# Fitting a nanobody to a staphylococcal DUF2922 protein

The site on this DUF2922 domain-containing protein from Staphylococcus posed a mixed chemical problem. Small aliphatic side chains lay among asparagines, lysines and a glutamate, so a binder had to cover nonpolar surface while leaving the polar groups with either water or a partner.

Target sequence: MSKTLELIFLNAANKPVKLQIPDLTQDVSEESARNAMNTLLETNALNPTAGKPVAVKSAQIIEKETHIIF

Starting nanobody (VHH): DVQLQESGGGSVQAGGSLTLSCTASGLNSSFIGIGWYRQAPGKERELIATIFSGGRTYYKDSVQGRFIITRDNTGDNTKSTVTLQMNRLKPEDTAVYYCNTRDFNTDKETWGQGTRVTVSS

This is the structural model for those sequences.
Amino acid sequence: MSKTLELIFLNAANKPVKLQIPDLTQDVSEESARNAMNTLLETNALNPTAGKPVAVKSAQIIEKETHIIF
Amino acid sequence: DVQLQESGGGSVQAGGSLTLSCTASGLNSSFIGIGWYRQAPGKERELIATIFSGGRTYYKDSVQGRFIITRDNTGDNTKSTVTLQMNRLKPEDTAVYYCNTRDFNTDKETWGQGTRVTVSS
């Protein structure tokens, strides 16, 4: 089972900008996710091709489980 | 349905100030940011400022330090008033000003009707 943390920001035009952190090994609380996202915005650490993020939208965990049939 | 209504446009001499208002209704949690755009004659509509429900703001470089966007909620989560205080106005600020929001679930934009600002030299 693999877990990816997806952080979803909004750019200045209200469009989503997504950052994925693969291979998550620990649970993520709402508080820790919000704090990390706000820190990323405050430090201007992100320069994605989709446009600079300006605001926090949401965070989610994506789980993938593969069951081999044969 | 989301509805946006601008007001406050008018004529002013260079160096003056104007305050624009955008009254929004029909909002829900899918509408996080409300932005101001402007369109000068013969030019494309451009984003100049955005304010988000969390209080974060964006300003285009050409208006940074002169324009102030604020958001005032009435305690009704379906309504909001967004204000654009425009100071030290220049003739280059002459345009029709529009407020806008986007439903982040459907990607549908909603625009106001526009309010005209004329800055004479």

All structures and binding effects here were computed rather than measured. Numbering is sequential along each chain and follows no antibody scheme.

The target offered strand residues, including Leu10, Asn14, Lys15 and Val54 through Lys57, a short loop at Ala12 and Ala13, and helical residues Asn38, Leu41 and Glu42. Each design was made from the best design so far, initially the starting nanobody, and compared with it.

## 1. G33S, F52A and R56K

With G33S, F52A and R56K, predicted affinity declined from the starting design. The binder's Gly33 in CDR1 had made a backbone hydrogen bond to target Asn14. In CDR2, Phe52 had covered target Leu10, Val54 and Ala55, while Arg56 lay against Leu41 and formed a salt bridge with Glu42.

The variant could not be placed reliably and was dropped. Losing the aromatic ring was a plausible cause, but the three effects could not be separated.

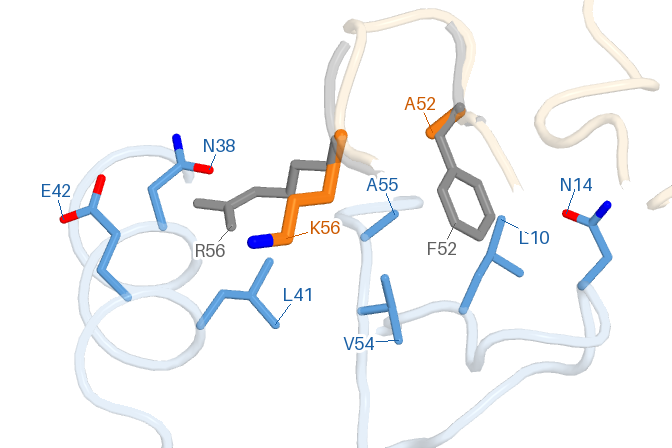
R56K and F52A are overlaid on the earlier pose near target Leu10, Leu41 and Glu42, with old side chains gray, new ones orange and target residues blue. The close-ups each come from a single predicted structure, whose polar contacts are dashed; some don't hold up in repeat predictions, and the text doesn't count them.

## 2. Y58I

Following Y58I, the complex was predicted to be less stable. The binder's Tyr58 in CDR2 had rested against target Ala12, and no dependable binding geometry emerged with isoleucine. A short, branched side chain may have covered that loop less well than a flat ring, and tyrosine was kept.

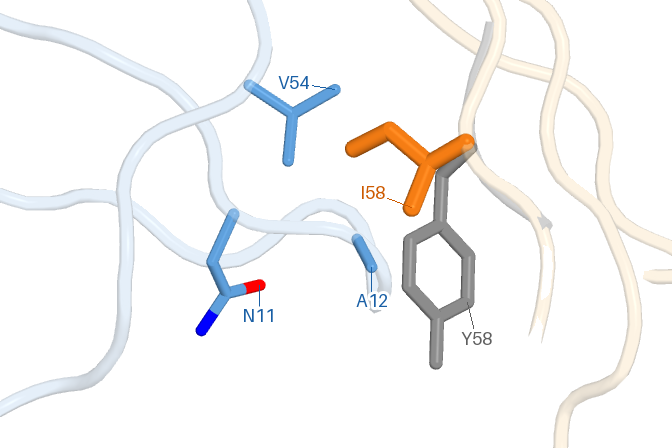
Y58I is overlaid on the earlier pose beside target Asn11, Ala12 and Val54.

## 3. I34T

The binder was modified through I34T, and its predicted affinity fell. Ile34 in CDR1 had made no consistent contact with the target, and the variant's placement was uncertain, so contacts did not explain the result. Threonine might have disturbed the nanobody's own packing. Isoleucine stayed.

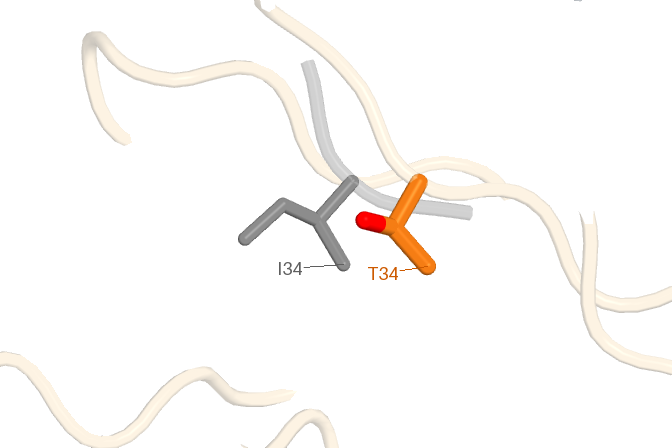
I34T is shown with no target residue close enough to draw.

## 4. F52L

F52L was worth a look because it impaired modelled binding. Leucine kept this CDR2 position hydrophobic but removed the ring that had spanned target Leu10, Val54 and Ala55. Its own contacts could not be established, though the result suggested that hydrophobicity alone was insufficient. Phe52 was retained.

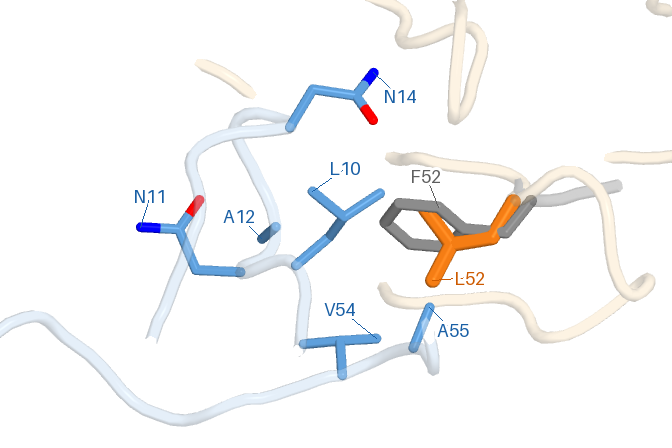
F52L is superimposed on the earlier pose near target Leu10, Val54 and Ala55.

## 5. R56F

For R56F, computed affinity dropped below that of the best design so far. The binder's Arg56 had offered both a hydrocarbon stretch to target Leu41 and a positive charge to Glu42. Phenylalanine could supply only the nonpolar part, which may explain the decline. The variant had no well-defined binding mode and was set aside.

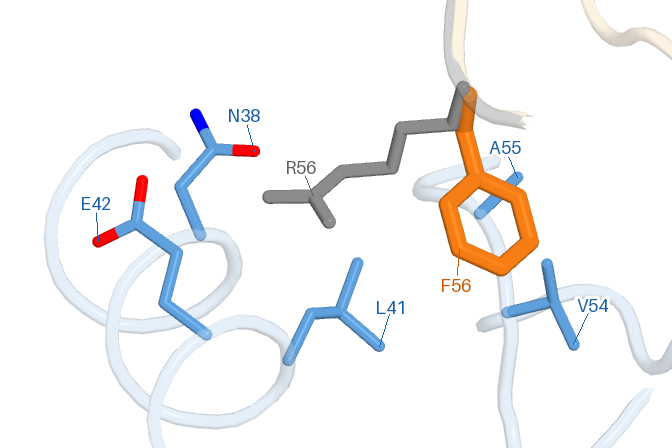
R56F is laid onto the earlier pose beside target Asn38, Leu41 and Glu42.

## 6. G33N, Y58L and F104L

After G33N, Y58L and F104L, the modelled complex was less stable. These substitutions touched all three CDRs, where Gly33 had bonded to target Asn14, Tyr58 had met Ala12, and Phe104 in CDR3 had leaned on Lys57. Neither the new contacts nor the share of each substitution could be determined, and none was kept.

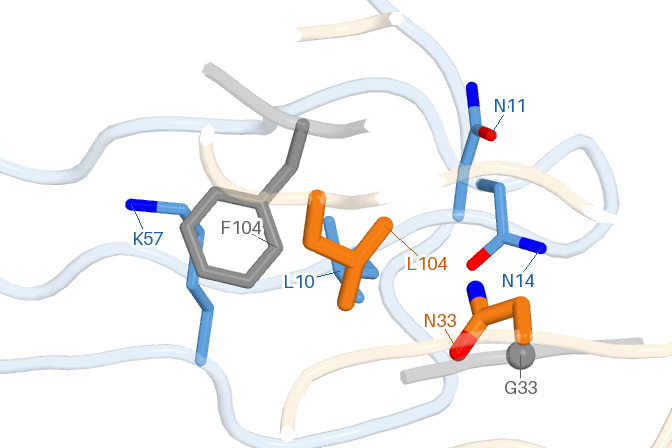
F104L and G33N are overlaid on the earlier pose near target Leu10, Asn14 and Lys57.

## 7. I32V, G33Q and F52Y

When the binder took on I32V, G33Q and F52Y, its expected affinity fell. Ile32 in CDR1 had contacted target Leu10 and Lys57. Valine shortened it, glutamine added bulk where the backbone met target Asn14, and tyrosine put a hydroxyl on a ring that had faced nonpolar residues. Any of these could have mattered, and the design, which lacked a trustworthy pose, was discarded.

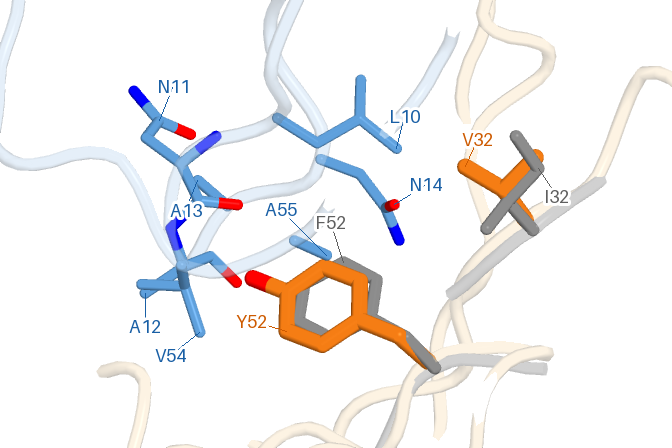
F52Y and I32V are superimposed on the earlier pose near target Leu10, Asn14, Val54 and Ala55.

## 8. F52I

F52I weakened predicted binding. As with leucine, the model could not settle how the variant sat on the target. The two results suggested that the patch formed by target Leu10, Val54 and Ala55 suited a broad ring better than a branched aliphatic group, and the binder kept Phe52.

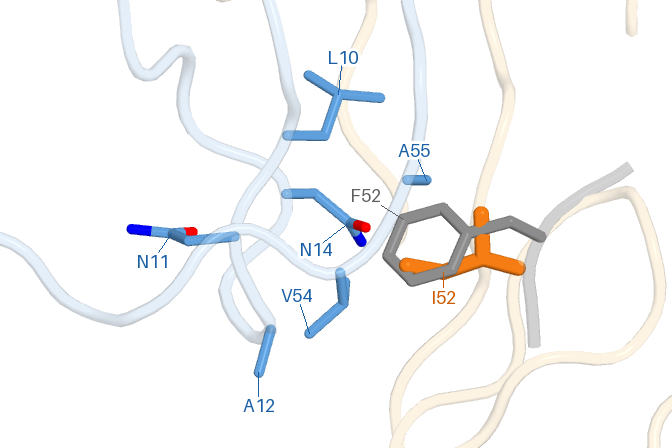
F52I is shown with target Leu10, Val54 and Ala55.

## 9. R102L

R102L brought a decline in predicted affinity. The binder's Arg102 in CDR3 had hydrogen-bonded to the backbone of target Ala13 and lain along Asn14 and Lys15, close to the lysine's like charge. Leucine removed that charge along with the side chain's ability to donate hydrogen bonds. The trade was apparently unfavorable, although the new geometry was unresolved, and arginine stayed.

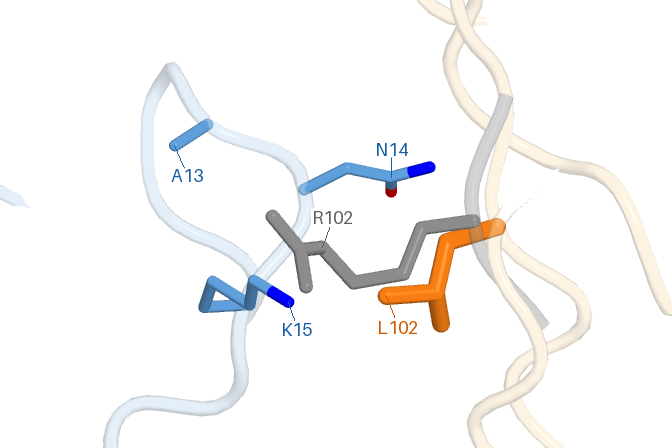
R102L is shown beside target Ala13, Asn14 and Lys15.

## 10. F52Q

Following F52Q, the complex was computed to be less stable. A flexible, polar amide was probably a poor replacement for the binder's ring over target Leu10, Val54 and Ala55. No reliable contacts could be assigned to glutamine, and it was not adopted.

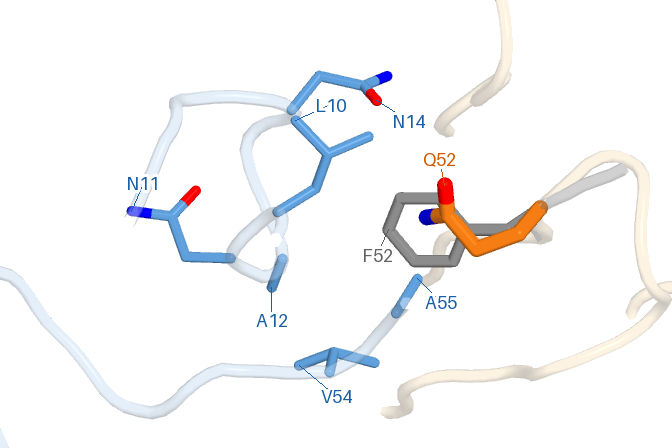
F52Q is laid onto the earlier pose near target Leu10, Val54 and Ala55.

## 11. R56A, Y58F and R102Q

The binder was altered through R56A, Y58F and R102Q, and its predicted affinity fell. Gone were the charge that had paired with target Glu42, the hydroxyl of the ring beside Ala12, and the arginine that had bonded to Ala13. With three changes and an uncertain pose, this rejected design did not show whether the hydroxyl itself mattered.

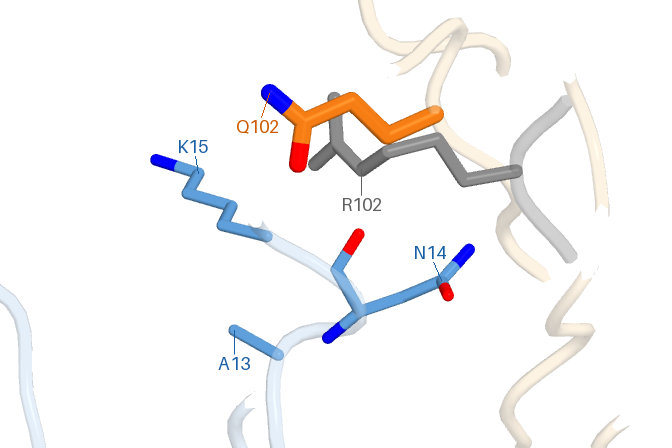
R102Q is shown with target Ala13, Asn14 and Lys15.

## 12. Y58Q

Y58Q impaired computed binding. Glutamine could form hydrogen bonds as tyrosine could, but lacked the ring, which suggested that the binder's Tyr58 served mainly as a surface against target Ala12. The variant's position remained unclear, and the starting nanobody was still the best design so far.

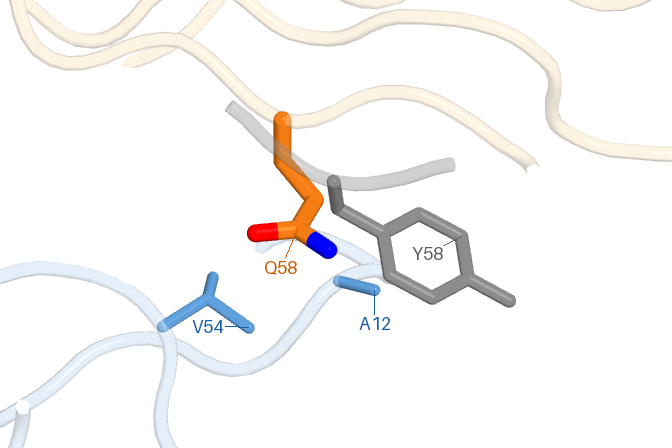
Y58Q is shown beside target Ala12 and Val54.

## 13. F104V

With F104V, predicted affinity improved over the best design so far. The binder's Phe104 had contacted only target Lys57, whereas valine touched both Lys57 and Leu10. The compact side chain seemed to fit better between the leucine and the lysine's hydrocarbon stem. F104V was carried forward.

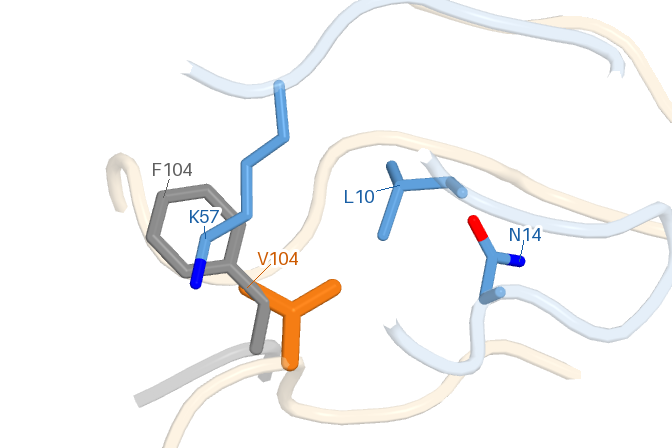
F104V is shown with target Leu10, Asn14 and Lys57.

## 14. Y58L

Following Y58L, the complex was predicted to be far less stable than the F104V design. The binder lost the tyrosine that had rested on target Ala12, and no convincing pose remained. Isoleucine, glutamine and leucine had now each fared worse alone, pointing to a preference for the ring. Tyr58 stayed.

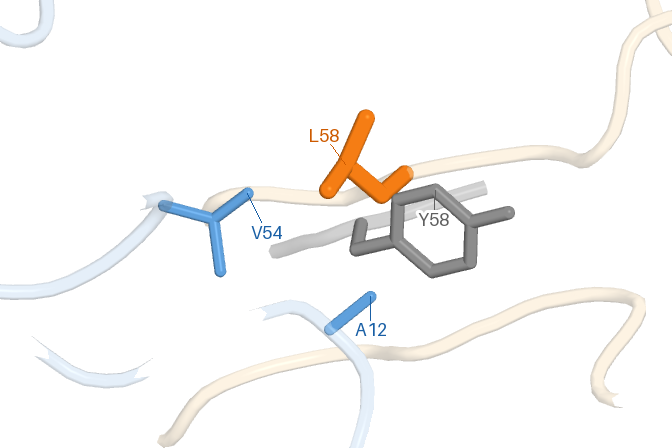
Y58L is shown next to target Ala12 and Val54.

## 15. V104W

The binder was modified through V104W, and its modelled affinity fell sharply. Tryptophan still met target Lys57 but lost valine's contact with Leu10, echoing the original phenylalanine. Large aromatic groups appeared to fit this CDR3 position poorly, and valine was retained.

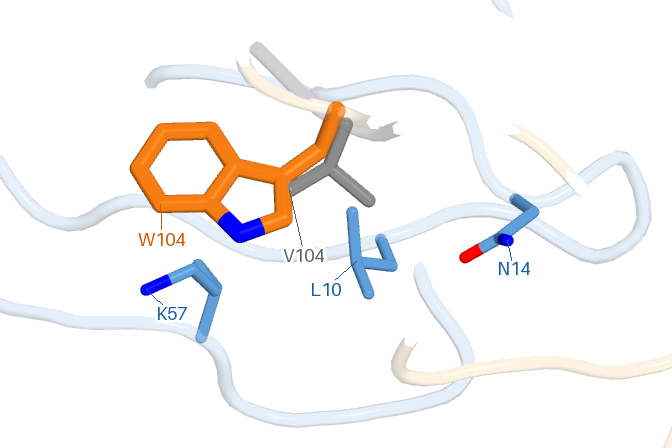
V104W is shown with target Leu10, Asn14 and Lys57.

## 16. I32G

I32G was worth a look because it improved predicted binding. The binder's Ile32 had pressed against target Leu10, while glycine only grazed Leu10 and Asn14. Elsewhere, however, binder Ser29 and Phe31 gained backbone hydrogen bonds to target Lys57, and binder Thr50 settled against Ala12.

Removing the side chain may have given CDR1 the room or flexibility to bring its backbone toward the lysine. I32G was carried forward alongside F104V.

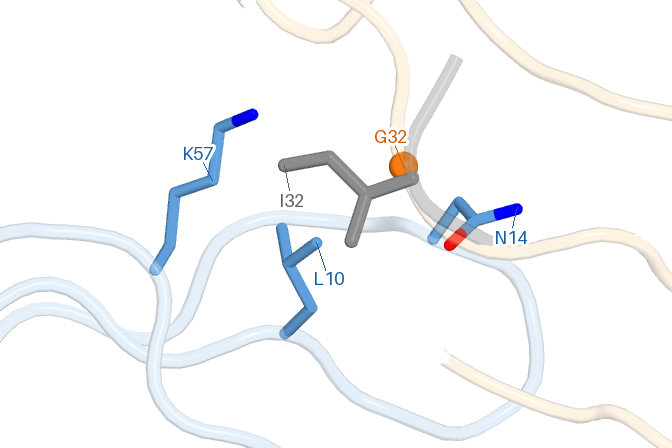
I32G is shown near target Leu10, Asn14 and Lys57.

## 17. G32L, G54D and R102Y

For G32L, G54D and R102Y, predicted affinity declined steeply. The binder's Leu32 contacted target Leu10 and Lys57, but the backbone bonds from Ser29 and Phe31 to that lysine disappeared. In CDR2, where Gly54 had made no lasting contact, Asp54 only brushed target Ala55 and Val56. Binder Tyr102 lay along target Asn14, Lys15 and Pro16 without arginine's bond to Ala13.

Binder Glu109 gained a salt bridge to target Lys15 and Phe52 reached Asn14, while Arg56 lost touch with target Val54. Renewed bulk at binder position 32 may have undone the previous gain, though its effect was not isolated. None of the three was kept.

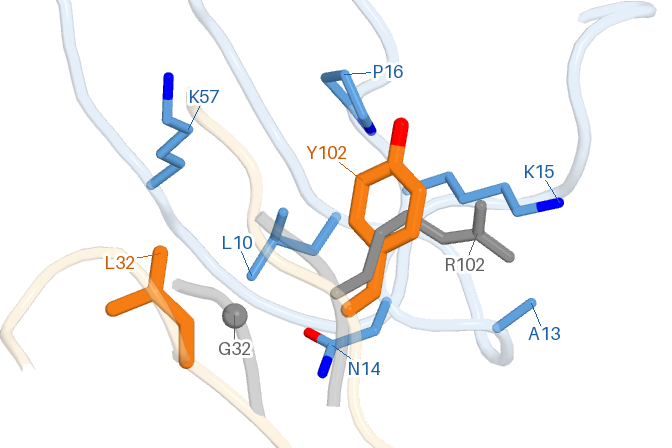
R102Y and G32L are shown with target Leu10, Ala13, Asn14, Lys15, Pro16 and Lys57.

## 18. S29E, G54E and V104N

After S29E, G54E and V104N, the complex was predicted to be more stable. In CDR1, Glu29 preserved serine's backbone bond to target Lys57. Unlike glycine, the binder's Glu54 reached target Ala55 and hydrogen-bonded to the backbone of Val56. Binder Val104 had by then touched only Leu10, whereas asparagine contacted Leu10 and Lys57 and hydrogen-bonded to Lys57 and to both the side chain and backbone of Asn14.

Binder Phe52 also gained contact with target Asn14, and Arg102 gained a backbone bond to it. In exchange, binder Phe31 lost its bond to Lys57, Thr50 its packing against Ala12, and Arg56 its salt bridge to Glu42. The new hydrogen bonds plausibly outweighed those losses, but no single substitution could be credited. All three were kept.

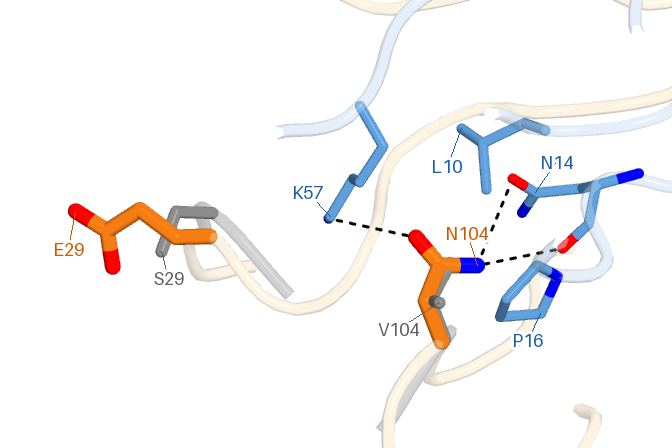
V104N and S29E are shown with target Leu10, Asn14, Pro16 and Lys57.

## What the predictions favored

Design 18 was the best overall, differing from the start by S29E, I32G, G54E and F104N. Its predicted binding was far better than the starting nanobody's, and its interface was modelled with confidence.

Final sequence: DVQLQESGGGSVQAGGSLTLSCTASGLNESFGGIGWYRQAPGKERELIATIFSEGRTYYKDSVQGRFIITRDNTGDNTKSTVTLQMNRLKPEDTAVYYCNTRDNNTDKETWGQGTRVTVSS

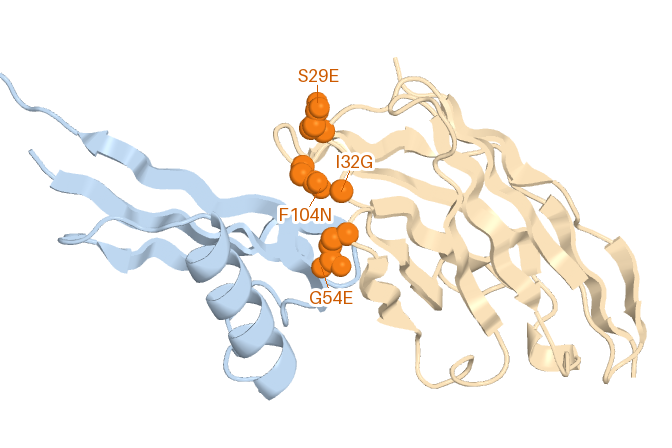
The final complex is shown with the target pale blue, the binder pale orange and side chains that differ from the start as orange spheres.

The predictions favored aromatic rings at two binder positions: Phe52 over target Leu10, Val54 and Ala55, and Tyr58 against Ala12. They also favored arginines that combined packing with polar bonding. Arg56 finished against target Leu41 and Ala55 with a hydrogen bond to Asn38, while Arg102 bonded to Ala13 and Asn14 despite the nearby Lys15. Binder Leu47 in the framework and Thr50 in CDR2 held the target's alanine loop, though neither was varied.

Around target Leu10, Asn14 and Lys57, the models preferred small binder residues. Glycine at 32 went with CDR1 backbone bonds to Lys57, finally from Glu29 and Ser30, while Gly33 bonded to Asn14. Position 104 suited a compact side chain, either valine or a hydrogen-bonding asparagine. The support for Asn104, Glu29 and the backbone-binding Glu54 came only as a group.

The predictions argued against removing the ring at binder position 52 or 58, putting a hydrophobe in place of Arg56 or Arg102, changing Ile34 to threonine, restoring bulk at 32, and placing a large aromatic side chain at 104.